# Mutating a nanobody against a PTS sugar transporter subunit IIA

A histidine on a β-strand marked this site on the PTS sugar transporter subunit IIA from Planctomycetota. The site also held arginines, loop isoleucines and a largely hydrophobic helical face bearing a lysine.

Target sequence: MILTQILHPNCVKVPVENSEKEAVITELIDLLDSNGLFSDRDVALDAVLTRERTRSTGIGAGIAIPHGKCNAVKELIMAIGIAREPIEFDSVDGKPVKILIFLVSPANQTGPHIQALAAISKLMLNEEFKQKLEQAVSADEVYKLLNEIDN

Starting nanobody: EVQVVESGGGLVQPGGSLRLSCAASGFKTSGYILRMGWYRQAPGNQHERVAIIDDDGRTKYPDSVKGRFTISRDNAKNTGYLQMNSLKSEDTAVYYCATLVVSPEQELGFYWGQGTQVTVSS

This is the structural model for those sequences.
Amino acid sequence: MILTQILHPNCVKVPVENSEKEAVITELIDLLDSNGLFSDRDVALDAVLTRERTRSTGIGAGIAIPHGKCNAVKELIMAIGIAREPIEFDSVDGKPVKILIFLVSPANQTGPHIQALAAISKLMLNEEFKQKLEQAVSADEVYKLLNEIDN
Amino acid sequence: EVQVVESGGGLVQPGGSLRLSCAASGFKTSGYILRMGWYRQAPGNQHERVAIIDDDGRTKYPDSVKGRFTISRDNAKNTGYLQMNSLKSEDTAVYYCATLVVSPEQELGFYWGQGTQVTVSS
């Protein structure tokens, strides 16, 4: 899975502006929408919020992977947010989140959606990469880090 | 819902061996466990990660157990194992299995078991 094929360079935000869980989810959905990636922003937001309310996507160690499937996109799309102020996310380890990686996928592409989630999750298990991502000071730095992994 | 259950704990003398098992259930396919790990906690101490194994077979161990503990997994059974050899009194702890799972039913989740007690005593 080549993540830089589904992450647009403008869909990285360092730092995110909001420090509340659903506000930061809305912020990153709006970032994707401002880049023209949704046919219906409210449908995409609802899909991600509904999934998150089922059970937190905070997988521990400061990482959350908010995601959803809906008909508001024609292809898999990603966004990345780095939090300067850690965000309470109801994570499995009780710790706040600093790295958010969003995935929104077409409703009929469950296979690719699961493959992307697996690739994102596996990358976040790499402690050296995670530390570099947490310390990034710009969106360009984050994108370059992912591009180095993909090549 | 995904569930994780540990077994195989018990009382053993110093120098002895135990094999712990970690059974994961509640999902349709075995290929969705990205990482299995073993953690331990003695009274008054923090959790210590003692072994992990990724879906590509890569393993990691801290120096405290390296060479004595071996983690393995059987993906067809969604089961992991921790072979513990040359056990010492300081290995006495509750041992927990943890799994990172991606599946169509659960999408993404991290699951812990209830733990199994290991006691190393003469």

All structures and binding outcomes here were computed, and none was checked by experiment. Numbering ran sequentially along each chain, following no antibody scheme. Each variant was compared with the reference, the best design up to that point.

## Phe110→Pro

Phe110 in the binder's CDR3 rested against target Val92. With proline there, predicted affinity fell sharply. No reliable pose emerged, so this version of the loop may have tolerated proline poorly.

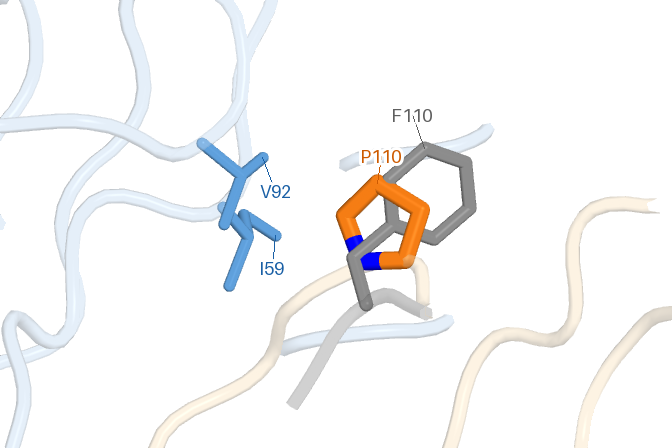
Phe110→Pro laid onto the earlier pose near target Ile59 and Val92, with the old side chain gray, the new one orange and target residues blue. Here and below, any dashes link polar atoms that lie close in one sampled model; the text goes by what most predictions agree on, which may be fewer bonds.

## Leu108→Ile

CDR3 Leu108 lay against target Ile59, Ile65 and His67, with a backbone hydrogen bond to Arg51. Modelled affinity following the mutation turned out lower. Isoleucine kept only the Ile59 contact, suggesting that branching nearer the backbone fitted poorly.

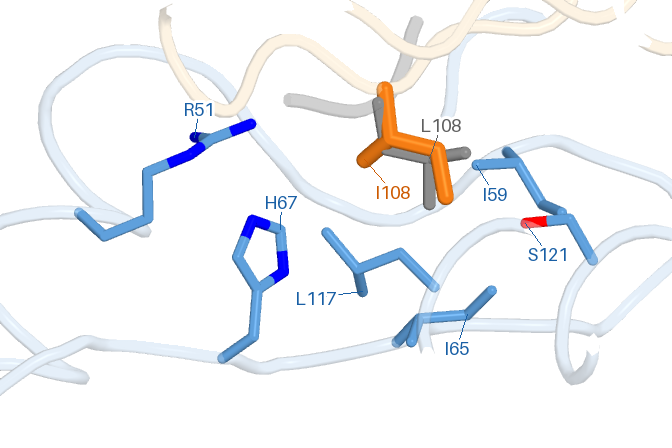
Leu108→Ile among target Arg51, Ile59, Ile65 and His67.

## Glu107→Phe

CDR3 Glu107 formed a salt bridge with target Arg51 and both touched and hydrogen-bonded to His67. With phenylalanine, computed binding deteriorated versus the reference. The pose became uncertain, perhaps because the ring lacked room.

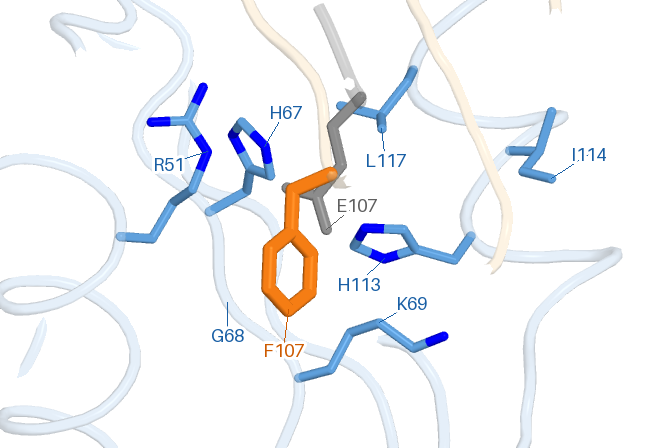
Glu107→Phe near target Arg51, His67 and His113.

## Val102→Tyr + Pro104→Phe

In CDR3, Val102 leaned on target Ile114, which Pro104 only grazed. Predicted binding after both mutations was much weaker. The binder could not be placed reliably; aromatic bulk was a plausible cause, though neither mutation was isolated.

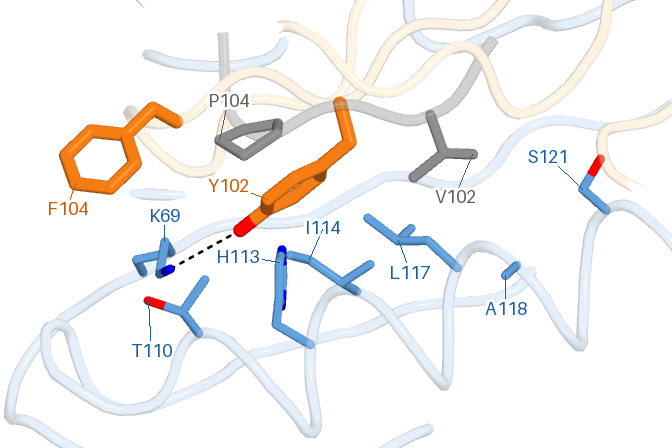
Val102→Tyr + Pro104→Phe near target Thr110, Ile114 and Leu117.

## Leu100→His + Leu108→Tyr

CDR3 Leu100 touched target Leu125, while Leu108 sat against Ile59, Ile65 and His67. Placed in the reference, the pair shifted modelled binding very unfavorably. No dependable pose remained, possibly because polar rings suited these hydrophobic patches poorly.

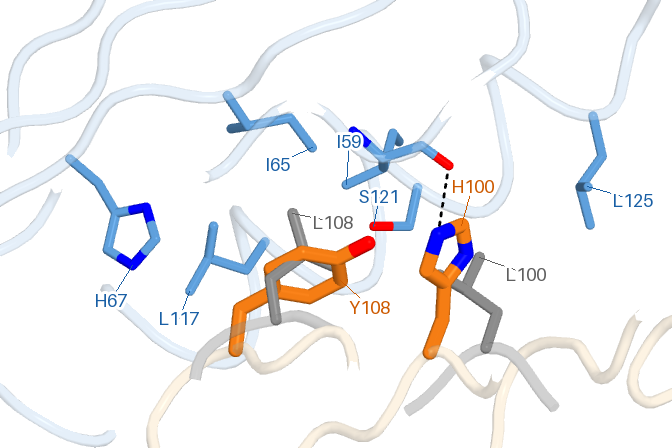
Leu100→His + Leu108→Tyr near target Ile59, Ile65, His67 and Leu125.

## Glu107→Thr

Binder Glu107 engaged target Arg51 and His67. With threonine, affinity was expected to decrease greatly. The pose was unresolved, although a β-branched residue might have strained the loop.

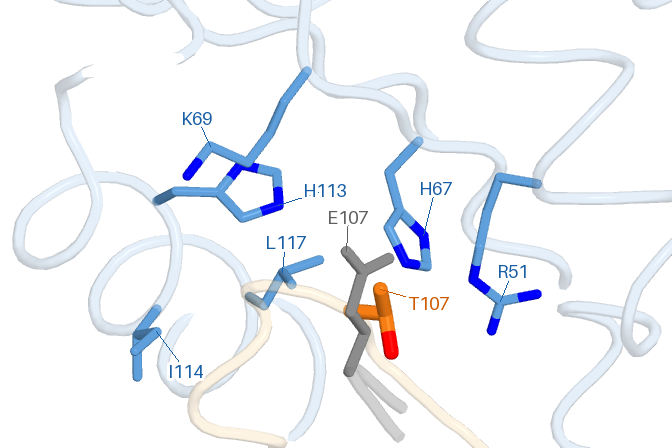
Glu107→Thr near target Arg51, His67 and His113.

## Asp56→Thr

Asp56 in CDR2 formed a salt bridge with target Lys122. Computed affinity following the mutation came out lower. Threonine scarcely reached the lysine, and binder Leu100 lost target Leu125, though binder Lys60 gained a hydrogen bond to that residue's backbone. The lost charge pair probably outweighed this gain.

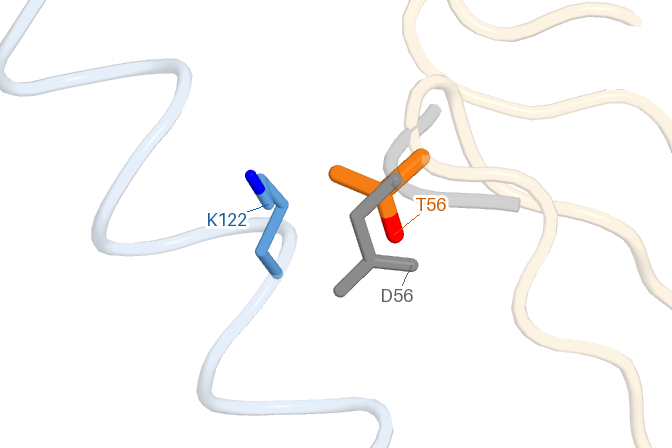
Asp56→Thr beside target Lys122.

## Glu107→Arg

This mutation reversed the binder charge facing target Arg51 and His67. Predicted binding deteriorated severely versus the reference. No trustworthy pose was found; crowding and repulsion from Arg51 were both possible.

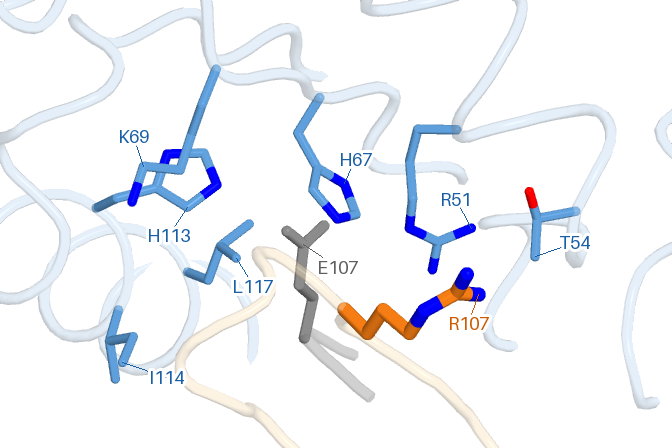
Glu107→Arg near target Arg51, His67 and Lys69.

## Arg35→Ile + Gln106→Glu

CDR1 Arg35 rested on target Leu125, and CDR3 Gln106 brushed target Arg51 and Arg55. Modelled binding after the mutations was stronger, and this variant became the reference.

Ile35 contacted target Ser121, Lys122 and Leu125, while Glu106 made a backbone hydrogen bond to Arg51. Binder Leu34 and Asp54 gained contact with Lys122, and binder Ile52 replaced Leu100 against Leu125. Closer hydrophobic packing or an acid near the arginines could each have helped, but their effects were not separated.

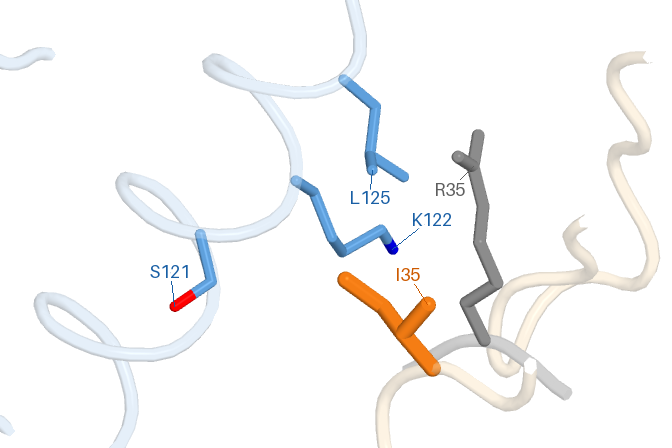
Arg35→Ile beside target Ser121, Lys122 and Leu125.

## Pro104→Thr + Leu108→Trp

Binder Pro104 skimmed target Lys69, Thr110 and Ile114, while Leu108 now lay on Ile65 and His67. Introduced into the reference, the pair shifted predicted binding unfavorably. Thr104 met Ile114, and Trp108 kept leucine's contacts while adding target Thr57, Ile59 and Leu117. However, binder Glu107 lost its packing against target His67 and His113, so the added bulk may have disturbed the loop.

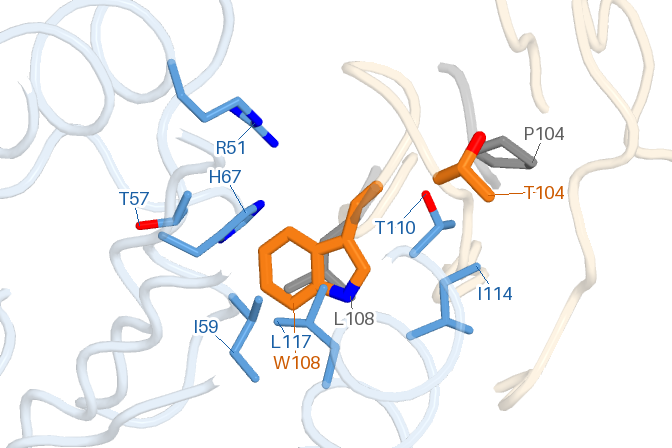
Pro104→Thr + Leu108→Trp near target Ile59, His67, Ile114 and Leu117.

## Leu34→Ile + Ser103→Arg

CDR1 Leu34 contacted target Ala118 and Lys122, and CDR3 Ser103 just reached Ile114. With both mutations, expected affinity decreased. Ile34 kept the same partners, but Arg103 approached target Arg55, and binder Glu107 lost packing against His113. Charge repulsion was a plausible cause, though untested alone.

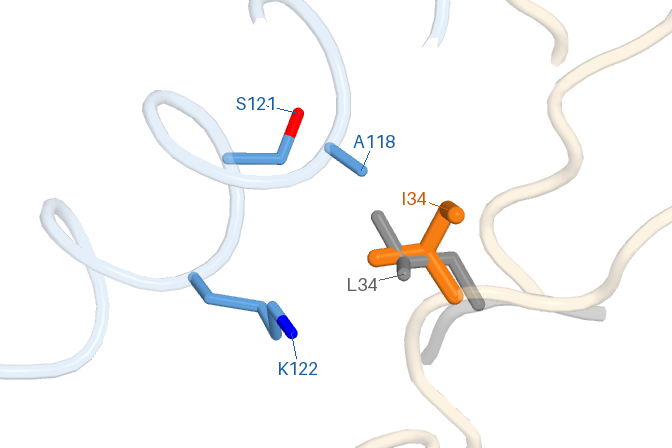
Leu34→Ile beside target Ala118, Ser121 and Lys122.

## Lys60→Arg

CDR2 Lys60 lay against target Leu125. Predicted affinity following the mutation turned out essentially unchanged, and lysine stayed. Arginine hydrogen-bonded to the Leu125 backbone, apparently an even trade.

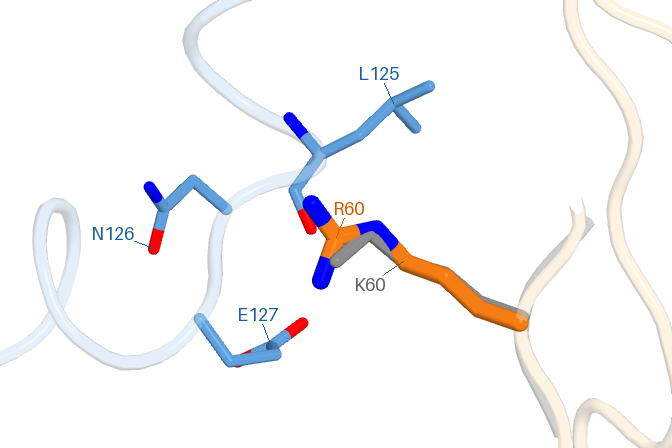
Lys60→Arg near target Leu125, Asn126 and Glu127.

## Pro104→Val

Binder Pro104 made only glancing contact with target Lys69, Thr110 and Ile114. With valine, computed binding held about steady versus the reference, which was retained. Val104 rested on Thr110, seemingly too small a gain to matter.

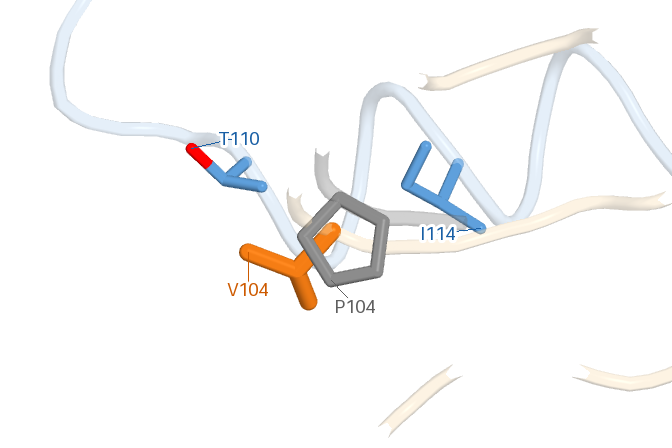
Pro104→Val beside target Thr110 and Ile114.

## Glu107→Gly

Binder Glu107 now paired with target Arg51 and held both His67 and His113 through packing and hydrogen bonds. Predicted binding after the mutation was much stronger, making this variant the reference.

Glycine only grazed target His67, His113 and Leu117. However, binder Glu106 took over the Arg51 salt bridge and packed against that arginine, while Pro104 gained a backbone hydrogen bond to target Lys69. Removing the side chain probably let the loop settle in a way that phenylalanine, threonine and arginine could not. Those were tested before Glu106 was present, so the benefit may also have depended on that neighboring acid.

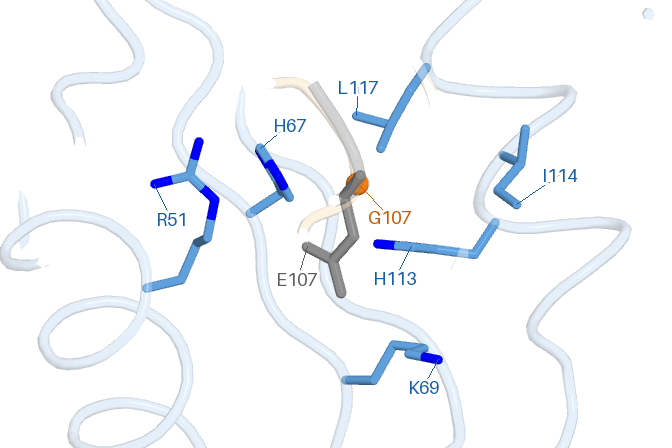
Glu107→Gly near target Arg51, His67, Lys69 and His113.

## Leu34→Lys

Binder Leu34 sat on target Ala118 and Lys122. Lysine, placed in the reference, shifted modelled binding very unfavorably. It kept only Ala118, while binder Lys60 lost target Leu125 and Glu106 lost its salt bridge and packing with Arg51. A positive charge beside Lys122 may have displaced the binder more widely.

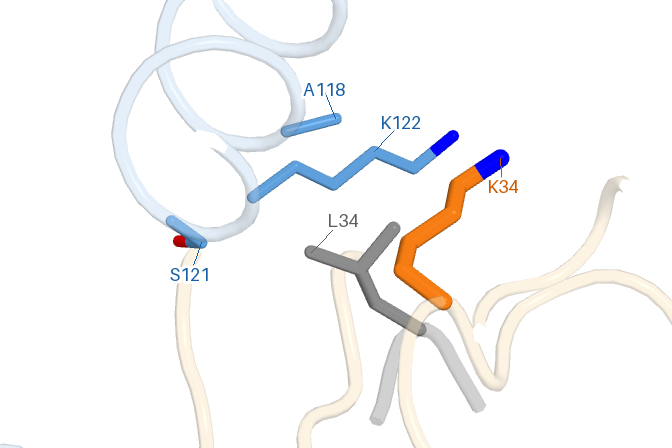
Leu34→Lys beside target Ala118, Ser121 and Lys122.

## Phe110→Pro in the Gly107 background

Binder Phe110 now touched target Ile59 and Val92. With proline, predicted affinity increased, and the mutation was carried forward.

Pro110 kept both partners and added target Arg55. Binder Leu100 reached Ile59, Tyr111 hydrogen-bonded to Arg55 and Trp112 met target Asp93, although binder Lys60 and Leu108 lost packing against Leu125 and His67, respectively. The same mutation had been very costly in the starting design, so the intervening changes probably produced a loop that could accommodate proline's rigidity.

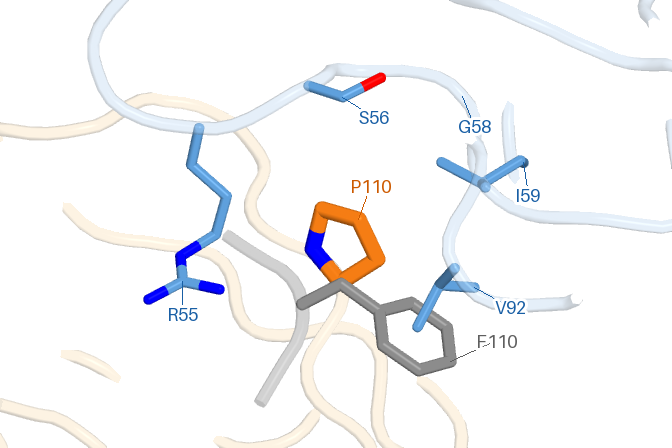
Phe110→Pro near target Arg55, Ile59 and Val92.

## Leu108→Gln

Binder Leu108 nestled against target Ile65 and Leu117, with backbone hydrogen bonds to Arg51 and His67. Computed affinity following the mutation turned out far lower. No convincing pose remained, consistent with a polar amide being ill suited to this hydrophobic spot.

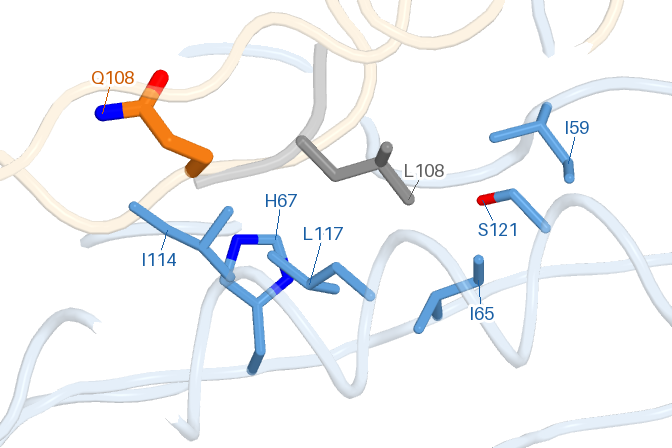
Leu108→Gln among target Ile59, Ile65, His67 and Leu117.

## The resulting design

The best design carried Arg35→Ile + Gln106→Glu + Glu107→Gly + Phe110→Pro. Its predicted binding was far better than that of the start, and its interface was modelled with confidence.

Final sequence: EVQVVESGGGLVQPGGSLRLSCAASGFKTSGYILIMGWYRQAPGNQHERVAIIDDDGRTKYPDSVKGRFTISRDNAKNTGYLQMNSLKSEDTAVYYCATLVVSPEEGLGPYWGQGTQVTVSS

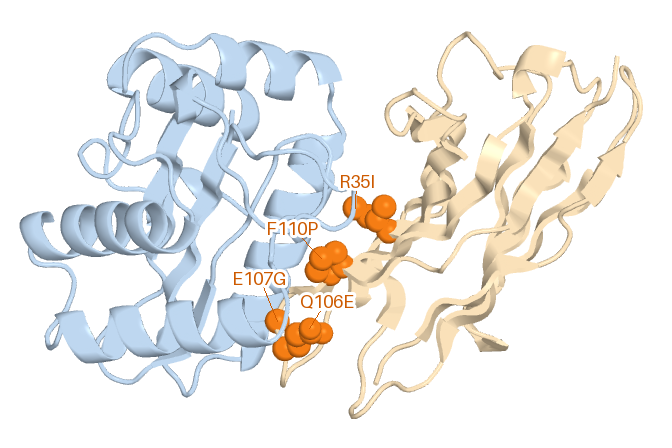
The whole final complex, with the target pale blue, the binder pale orange and side chains differing from the start as orange spheres.

## What the predictions favored

Around target His67, the predictions favored a CDR3 with leucine at 108 against Ile65 and Leu117, glycine at 107, and glutamate at 106 pairing with Arg51 and Arg55. In that setting, proline at 110 suited the target's Ile59 and Val92 patch, with binder Tyr111 and Trp112 extending the contact. Binder Val102 and Pro104 covered target Ile114.

Along the target's helical face, they favored aliphatic side chains at binder positions 34 and 35, with Asp55 and Asp56 pairing with target Lys122. Binder position 60 tolerated arginine, and 104 tolerated valine.

They disfavored replacing Leu108, removing the acid at 56, placing lysine at 34, or putting phenylalanine, threonine or arginine at 107. Paired mutations also cautioned, less directly, against aromatics at 102 and 104 and arginine at 103. Overall, the fit of the whole loop appeared to matter more than the contacts of any single side chain.